# Antibody Fv variants against a Variovorax DUF2188 domain-containing protein

Target sequence: MTATVVQLDLPPDWSCWLELQQTADGAYAGKAELREGAAQRCVLVIAQQPSREAALERLKFRAEYFIQEWAMRQRRGAVPPR

Starting Fv, with the heavy and light chains each numbered sequentially: VH: QVQLQESGPGLVKPSETLSLTCTVSGGSVIRIPDYWGWIRQPPGKGLEWIGSIFLDGETIYNPSLKSRVTISVDTSKNQFSLKMNSMTAADTAVYYCARLGFYRDSTGSYYVYGVVDYWGQGTLVTVSS VL: QSALTQPPSVSGAPGQRVAISCTGSSANNLEDNYVHWYQQLPRTAPKLLIYGSSSRPSGVPDRFSGSQSGTSASLVITGLQPEDEADYFCQSFDWLKSVVVFGTGTKVTVL

Predicted starting complex, target first:
């Protein structure tokens, strides 16, 4: 199975690499790797979506949520400014 | 910190409907793209996933239970609920509500979907005449 | 519905090594899915022990380790302690079928 980059309008340096398959009942299931630069930060799963478009919308929402949470965690542990 | 608490009756008669509610505190069901689910454990036995609900109301269910299970979310009360019809003695179990979320520790390890990272305390439901 | 297969029980003396297998079936393929592990102490809810097949949450001792190869996963406890006596469950999410599958559970007894 081959993941491909999808365009989700994510913040700079973030990319999403999606493997999407149509299930036997016509729904869509996906597994996606969310990367910051070359670093793999998260594996996202999208279950039982009615269309490819719905799967991408849900994926975008989950990716943005993760990136926001990631950024907040980094700031709480960030080195103080000079 | 997120906390989950089950509430509902501990005794259900055969053929009746079980109704349980999970109250979420320390986080919000409306803003979190995590999954909220129900897992049960018959006394002395293993864990069985019942079903989960997504932020937008979409549900996935254990195929063996799907015909008699409904999971719903009430965003105004920060709660999600389980209804299970046609209860039998085989359904006697401890019922846990759970978050199946993205897990990440403080070291920055990457997140993996489908991890049960928060469990309720569990509530015993006995099906008996 | 198929559960992931685990041995019903394993035992060891304090300080010894025990291993718990978790095996998929044709219905629940582990090859493309992560495996997570939970520890359940008597009369308590399960607690996350290993996620993403091999990663430890903060606060879990490094004597707990997980691995995955092919259709099988393993949890290893080294330096076995009396407090490790518990039930252990593996779990996966089959992303193609959109189902959560637990293992049958393993009781660890410390002799």
């Amino acid at each position: 199975m081959t993941a491909t980059v999808v365009q989700l309008d994510l913040p700079p340096d973030w990319s999403c690499w999606l493997e999407l398959q149509q299930t036997a009942d016509g729904a869509y299931a996906g597994k996606a790797e969310l990367r910051e630069g070359a670093a793999q930060r998260c594996v996202l799963v999208i279950a039982q979506q009615p269309s490819r478009e719905a799967a991408l919308e849900r994926l975008k929402f989950r990716a943005e949520y993760f990136i926001q949470e990631w950024a907040m965690r980094q700031r709480r542990g960030a080195v103080p400014p000079r | 910190q997120v906390q989950l608490q089950e509430s509902g009756p501990g005794l259900v008669k055969p053929s009746e409907t079980l109704s349980l509610t999970c109250t979420v505190s320390g986080g919000s069901v409306i803003r979190i793209p995590d999954y909220w689910g129900w897992i049960r454990q018959p006394p002395g036995k293993g864990l069985e996933w019942i079903g989960s609900i997504f932020l937008d109301g979409e549900t996935i269910y254990n195929p063996s239970l799907k015909s008699r299970v409904t999971i719903s979310v009430d965003t105004s009360k920060n709660q999600f609920s389980l209804k299970m019809n046609s209860m039998t003695a085989a359904d006697t179990a401890v019922y846990y509500c759970a978050r199946l979320g993205f897990y990440r520790d403080s070291t920055g390890s990457y997140y993996v979907y489908g991890v049960v990272d928060y469990w309720g305390q569990g509530t015993l439901v006995t099906v008996s005449s | 519905q198929s559960a992931l297969t685990q041995p019903p029980s394993v035992s060891g003396a304090p300080g010894q090594r025990v291993a718990i297998s978790c095996t998929g079936s044709s219905a629940n393929n582990l090859e493309d899915n992560y495996v997570h592990w939970y520890q359940q102490l008597p009369r308590t809810a399960p607690k996350l022990l290993i996620y993403g097949s091999s990663s430890r949450p903060s606060g879990v001792p490094d004597r707990f380790s997980g691995s995955q190869s092919g259709t099988s996963a393993s949890l290893v406890i080294t330096g076995l302690q009396p407090e490790d006596e518990a039930d252990y469950f593996c779990q996966s999410f089959d992303w193609l079928k959109s189902v959560v599958v637990f293992g049958t559970g393993t009781k660890v007894t410390v002799l």

All structures and effects on binding below came from a structure prediction model, and none was measured.

## 1. Heavy F102M and Y110F

The predicted verdict on heavy F102M with Y110F, both in CDR-H3, was improved binding. Heavy Y110 had rested against target R41 and C42. F110 kept the C42 contact, reached the helical residues F66 and W70, and formed backbone-to-backbone hydrogen bonds with the target strand at R41 and V43. Heavy M102 gave up the contact F102 had made with target L44 and only grazed R82, while heavy V112 took over at L44. Heavy I32 also gained a backbone hydrogen bond to target Y65.

Losing the hydroxyl may have helped ring 110 settle into an aromatic patch, though neither substitution was tested alone. This variant became the parent.

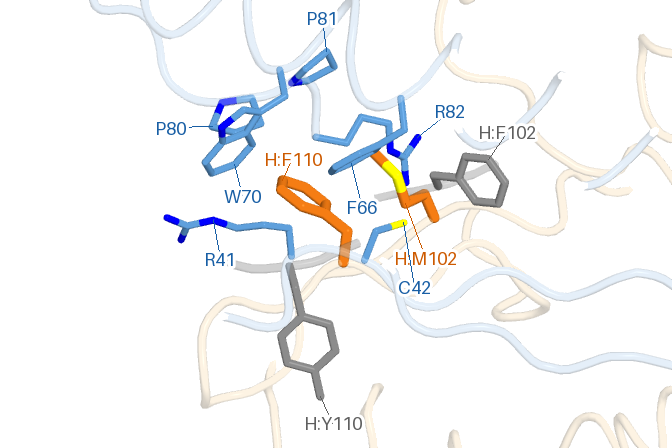
Heavy F102M and Y110F near target R41, C42, F66, W70 and R82, with old side chains in gray, new ones in orange and target residues in blue. Each close-up shows one of several predicted models, with close polar atoms joined by dashes; some don't hold up in repeat predictions, and the text doesn't count them.

## 2. Heavy P33F

Our model estimated that heavy P33F, in CDR-H1, diminished binding. The proline had lain against target Y65, and the phenylalanine touched both Y65 and F66. However, heavy I32 lost its hydrogen bond to target Y65, heavy S109 its bond to Q40, and heavy Y111 its contact with V43. The proline may have supported a loop shape that the bulkier, less constrained residue disturbed.

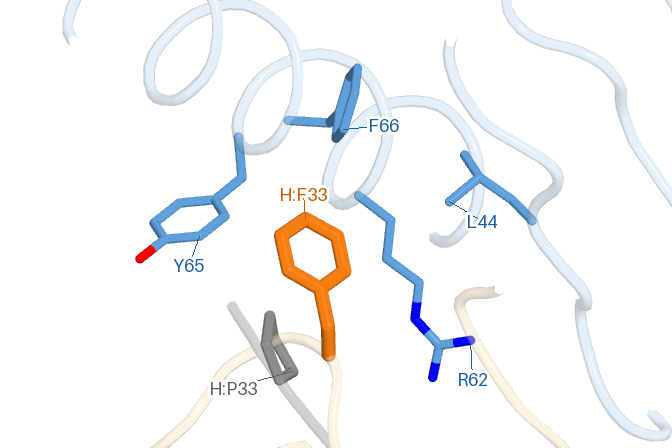
Heavy P33F with target L44, R62, Y65 and F66.

## 3. Heavy Y61I

With heavy Y61I, in CDR-H2, predicted binding stayed put. Both side chains only brushed target Q48, so the ring probably contributed little. Heavy M102 gained contact with target F66, while heavy I60 left Q48 and heavy I32 lost its bond to Y65. The parent was kept.

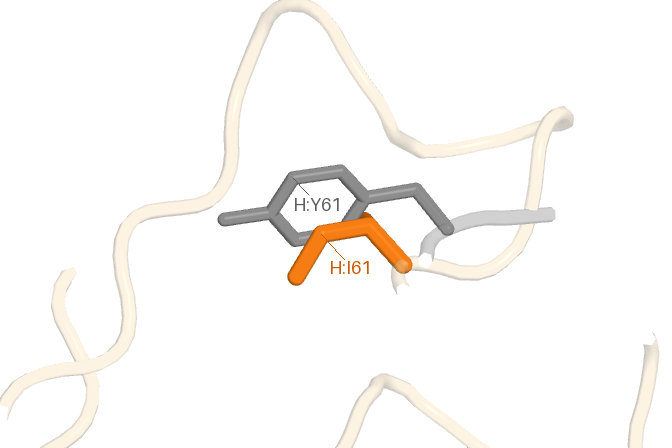
Heavy Y61I, with no target residue close enough to be drawn.

## 4. Heavy Y111F

For heavy Y111F, in CDR-H3, the model expected binding to hold. The tyrosine had contacted target V43, whereas the phenylalanine lay along Q40 through V43 as the Fv changed position. Heavy I32 and M102 gained contacts, but the hydrogen bonds from heavy S109 to target Q40 and heavy I32 to target Y65 disappeared. Heavy R31 also approached the like-charged target R73. These changes may have offset one another, and the substitution was not retained.

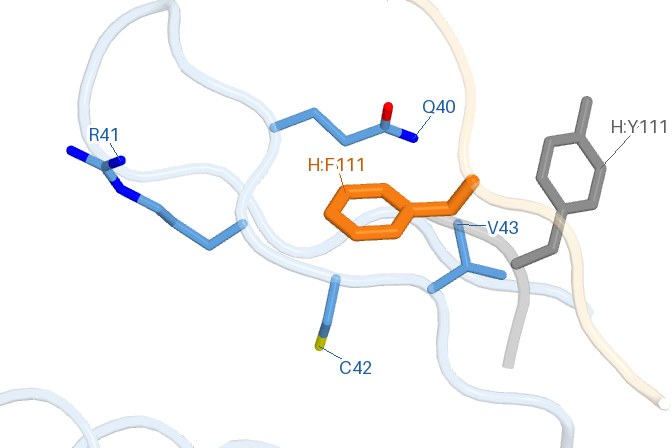
Heavy Y111F with target Q40, R41, C42 and V43, the old binder overlaid on the new pose.

## 5. Heavy I30L

The computed verdict on heavy I30L was essentially unchanged binding. Neither residue made lasting contact with the target from this CDR-H1 position, so exchanging two similar hydrophobic side chains presumably mattered little. The parent stood.

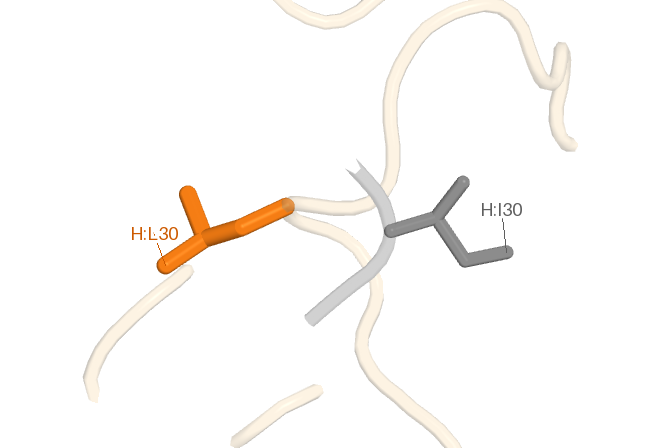
Heavy I30L, with the old binder overlaid on the new pose and no target residue near enough to draw.

## 6. Heavy S109N

Our model estimated that heavy S109N, in CDR-H3, sharply diminished binding. The serine had hydrogen-bonded to target Q40, and the asparagine touched Q40 without that bond. Heavy I32 also lost its bond to target Y65. The longer amide may have fitted poorly here, but variant 4 had lost both bonds at no clear cost, so the contacts did not explain the size of the drop.

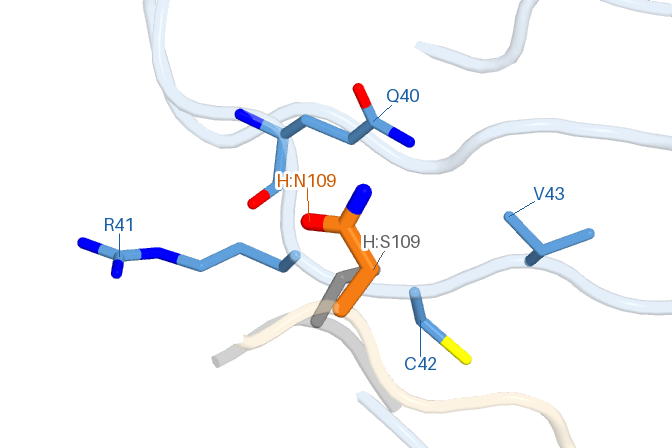
Heavy S109N beside target Q40, R41, C42 and V43.

## 7. Heavy Y111T

Under heavy Y111T, predicted binding stayed about level. Threonine touched target V43 as tyrosine had, suggesting that this contact did not require a ring. Heavy V112 lost its backbone pairing with target V43 and its contact with L44. Meanwhile, heavy S109 switched its hydrogen bond to the backbone of target Q40, and heavy L55 met target F61. The parent kept Y111.

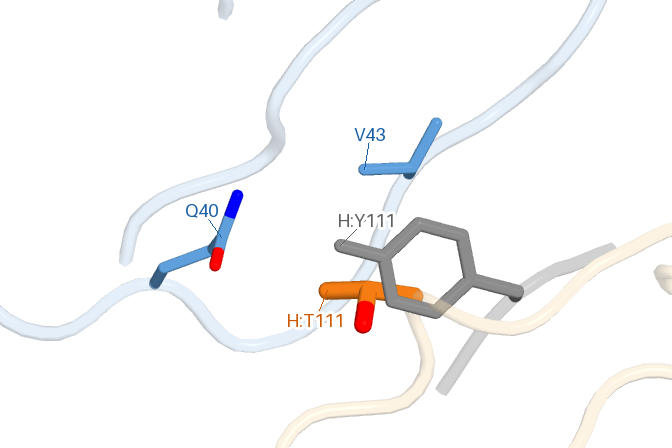
Heavy Y111T with target Q40 and V43.

## 8. Heavy I60T and Y113V

For heavy I60T with Y113V, the model expected binding to fall steeply. In CDR-H2, I60 had covered target A47 and Q48, but the smaller, more polar threonine only skimmed A47. In CDR-H3, V113 kept the tyrosine's contact with target V45 and added V43. The Fv moved, gaining CDR-H1 contacts at target Y65 and F66 but losing hydrogen bonds to Q40, R41 and Y65. Shrinking two side chains may have unseated it, though their separate effects were unknown.

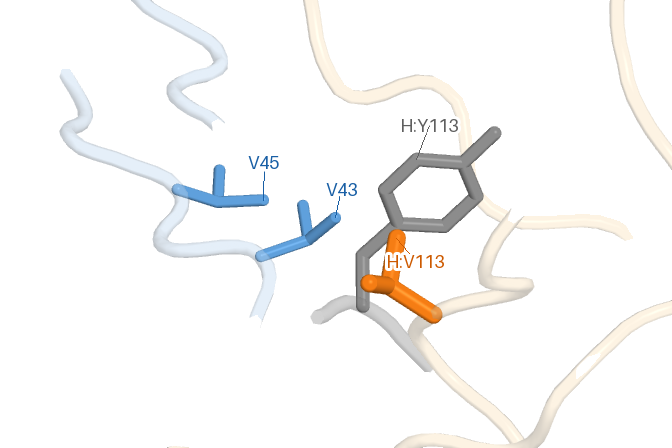
Heavy Y113V with target V43 and V45, the old binder superposed on the new pose.

## 9. Heavy R104E

The predicted verdict on heavy R104E, in CDR-H3, was improved binding. The arginine had only grazed target P80, and the glutamate made no persistent contact, so direct interactions did not account for the gain. Longer-range electrostatics was a plausible cause: this face of the target was rich in arginine, and heavy R104 had sat close to target R73 in the starting design. This variant became the parent.

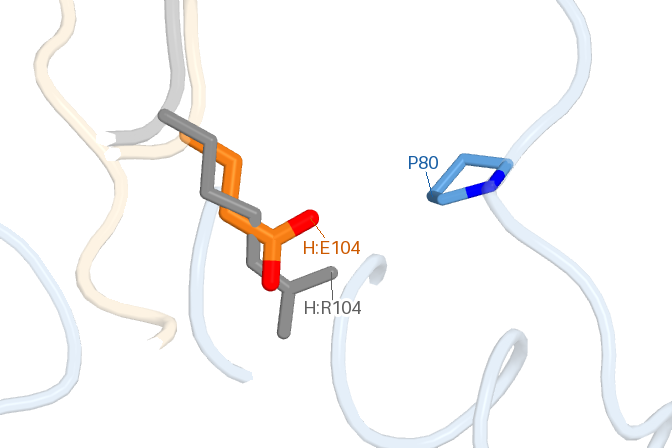
Heavy R104E near target P80.

## 10. Heavy F110I and Y113K

Our model estimated that heavy F110I with Y113K greatly diminished binding. Heavy I110 preserved the backbone pairing with target R41 and V43 and still touched F66 and W70, but lacked the phenylalanine's contacts with C42 and R73. Heavy K113 lost the tyrosine's contact with target V45. A charged lysine was probably a poor partner for that nonpolar surface, although either substitution could have driven the loss.

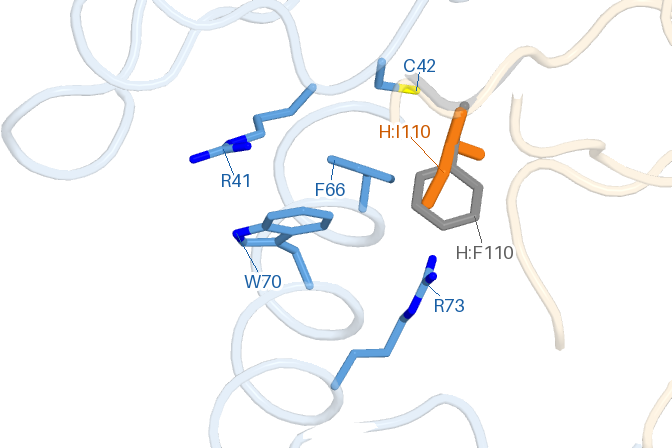
Heavy F110I among target R41, C42, F66, W70 and R73.

## 11. Heavy S109T and light S98D

With heavy S109T and light S98D together, predicted binding went up. Threonine retained the serine's hydrogen bond to target Q40 and also touched C42, which heavy F110 no longer contacted. In CDR-L3, light S98 had leaned on target Q48, whereas D98 had no regular partner.

Threonine offered the same hydroxyl plus a methyl group, and aspartate added negative charge toward an arginine-rich target. Either could have helped, and both were carried into the new parent.

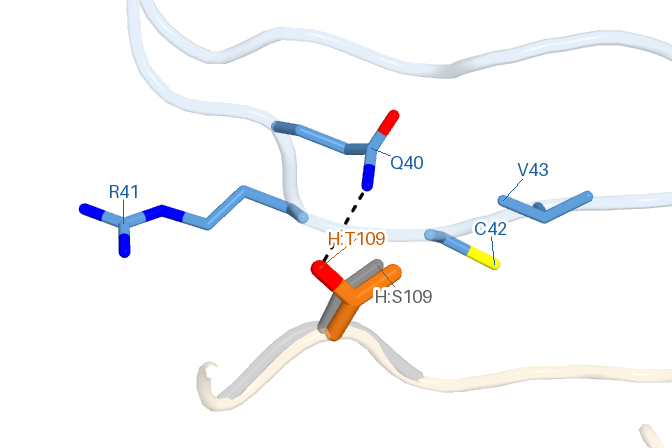
Heavy S109T beside target Q40, R41, C42 and V43.

## 12. Heavy Y113S

For heavy Y113S, the model expected binding to fall. The tyrosine had covered target V43 and V45, and serine engaged neither. Heavy V112 picked up target V45, but heavy I60 lost A47 and Q48, and heavy Y61 lost a backbone hydrogen bond to Q48. This single substitution suggested that the ring both covered the valines and helped keep CDR-H2 seated.

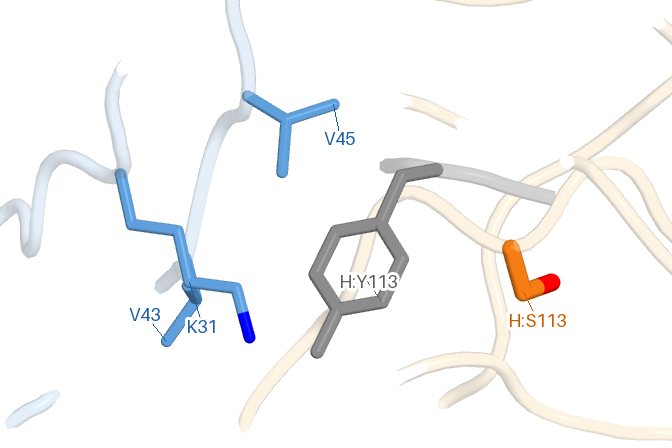
Heavy Y113S with target K31, V43 and V45.

## 13. Heavy E58D and Y113S

The computed verdict on heavy E58D with Y113S was greatly reduced binding. In CDR-H2, E58 had hydrogen-bonded to target Q49, lain against R58 and formed a salt bridge with R62. The shorter aspartate kept only the salt bridge. The losses around heavy positions 60, 61 and 113 recurred, and the Fv was displaced. Because Y113S alone had cost less on the same parent, glutamate's extra reach probably mattered.

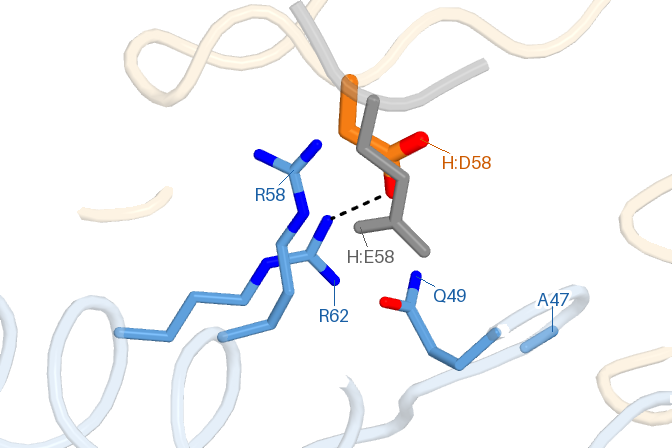
Heavy E58D with target A47, Q49, R58 and R62.

## 14. Heavy E58I and Y103F

Our model estimated that heavy E58I with Y103F strongly diminished binding. Isoleucine could form neither the hydrogen bond to target Q49 nor the salt bridge to R62, and made only glancing contacts. Heavy I60 lost target A47, and heavy Y61 lost its bond to Q48. Heavy position 103, in CDR-H3, had no stable contact before or after, making E58I the likelier cause, though it was not isolated.

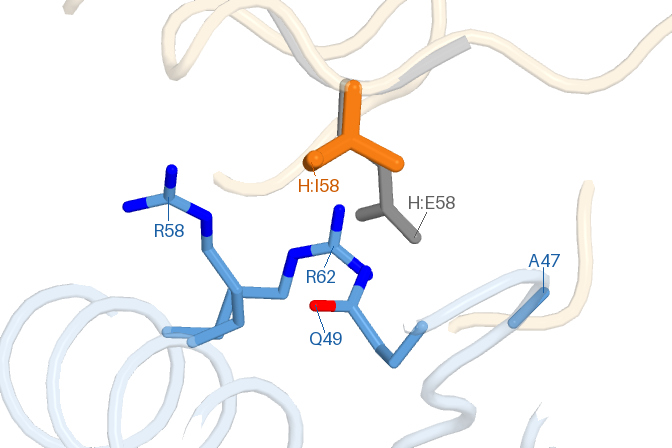
Heavy E58I facing target A47, Q49, R58 and R62.

## 15. Heavy D56E and Y118E

With heavy D56E and Y118E, predicted binding barely moved. In CDR-H2, D56 had formed salt bridges with target R58 and R62 and touched F61, and E56 kept none of this. Heavy position 118, in CDR-H3, remained out of contact, while heavy Y35 settled against target R62. The contacts did not explain why losing two salt bridges was tolerated, although the added negative charge may have compensated. The parent was retained.

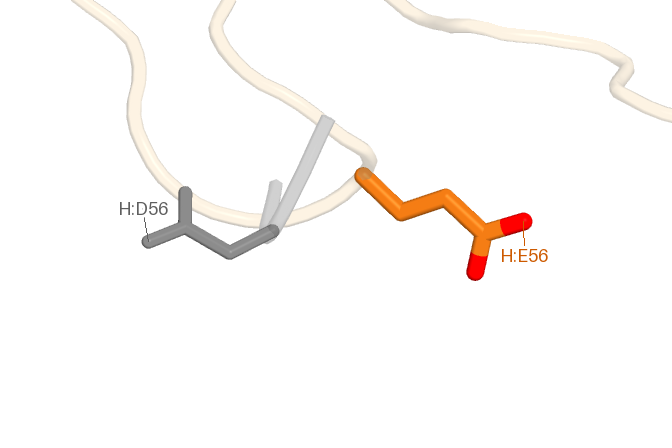
Heavy D56E, with the old binder laid over the new pose and no target residue within drawing range.

## 16. Heavy I60Q and M102W

For heavy I60Q with M102W, the model expected binding to fall. Tryptophan pressed against target F66, which methionine had only brushed, while glutamine loosened the isoleucine's hold on A47 and Q48. Heavy E58 lost its salt bridge to target R62, heavy Y61 its bond to Q48, and heavy I32 its contact with Y65. These losses apparently outweighed the gains, which included a hydrogen bond from light D98 to target Q48. Neither substitution could be singled out.

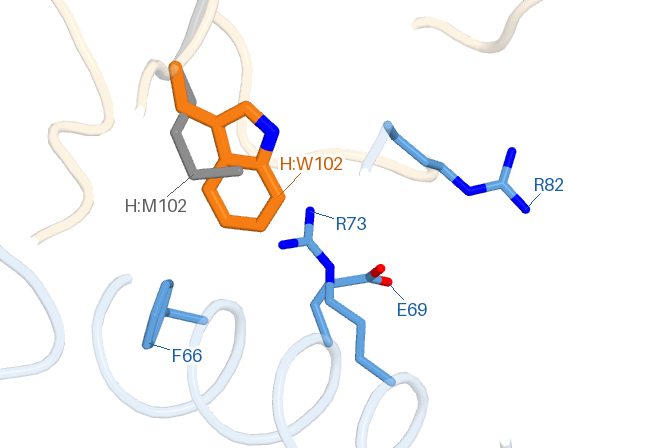
Heavy M102W with target F66, E69, R73 and R82.

## 17. Heavy Y111I and light Y51Q

The predicted verdict on heavy Y111I with light Y51Q was much reduced binding. Heavy I111 still touched target V43, and light position 51, in the framework, had no consistent target contact in either form. Yet light D32 lost its backbone hydrogen bond to target K31, and light W95 lost A29 and V45, despite a new salt bridge from heavy K66 to target D25. Since heavy position 111 had tolerated phenylalanine and threonine, light Y51Q may have disturbed support for the loops, but that remained untested.

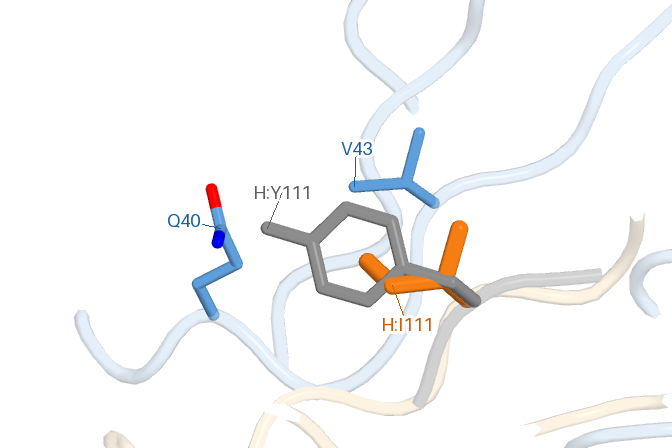
Heavy Y111I with target Q40 and V43.

## Final design and target preferences

The best design was variant 11, predicted to bind far better than the starting Fv through a confidently modelled interface. It carried heavy F102M, R104E, S109T and Y110F, plus light S98D.

Final sequence: VH: QVQLQESGPGLVKPSETLSLTCTVSGGSVIRIPDYWGWIRQPPGKGLEWIGSIFLDGETIYNPSLKSRVTISVDTSKNQFSLKMNSMTAADTAVYYCARLGMYEDSTGTFYVYGVVDYWGQGTLVTVSS VL: QSALTQPPSVSGAPGQRVAISCTGSSANNLEDNYVHWYQQLPRTAPKLLIYGSSSRPSGVPDRFSGSQSGTSASLVITGLQPEDEADYFCQSFDWLKDVVVFGTGTKVTVL

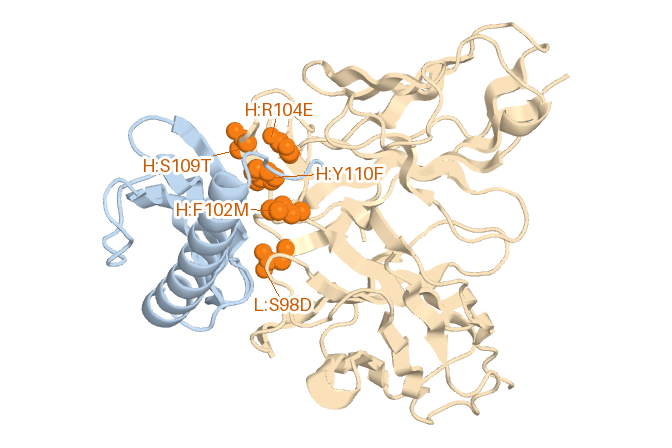
The final complex, with the target in pale blue, the binder in pale orange and side chains that differ from the start as orange spheres.

The predictions favored a CDR-H3 paired with the target strand at R41 and V43 through the backbones of heavy F110 and V112. Around that pairing, they favored a small hydroxyl side chain at heavy 109 for target Q40, phenylalanine at heavy 110 against F66 and W70, and tyrosine at heavy 113 over V43 and V45. Heavy 111 was more permissive.

In CDR-H2, they favored glutamate at heavy 58, reaching both target Q49 and R62, and probably a hydrophobic residue at heavy 60 for A47 and Q48. Light W95, spanning target E19, A29 to K31 and V45, was also central to the modelled interface but was never varied.

Acidic residues at the periphery appeared to suit this target, most clearly at heavy 104. The predictions argued against phenylalanine at heavy 33, asparagine at heavy 109 and serine at heavy 113. On the evidence of paired substitutions, they also disfavored shortening heavy E58 or removing its charge.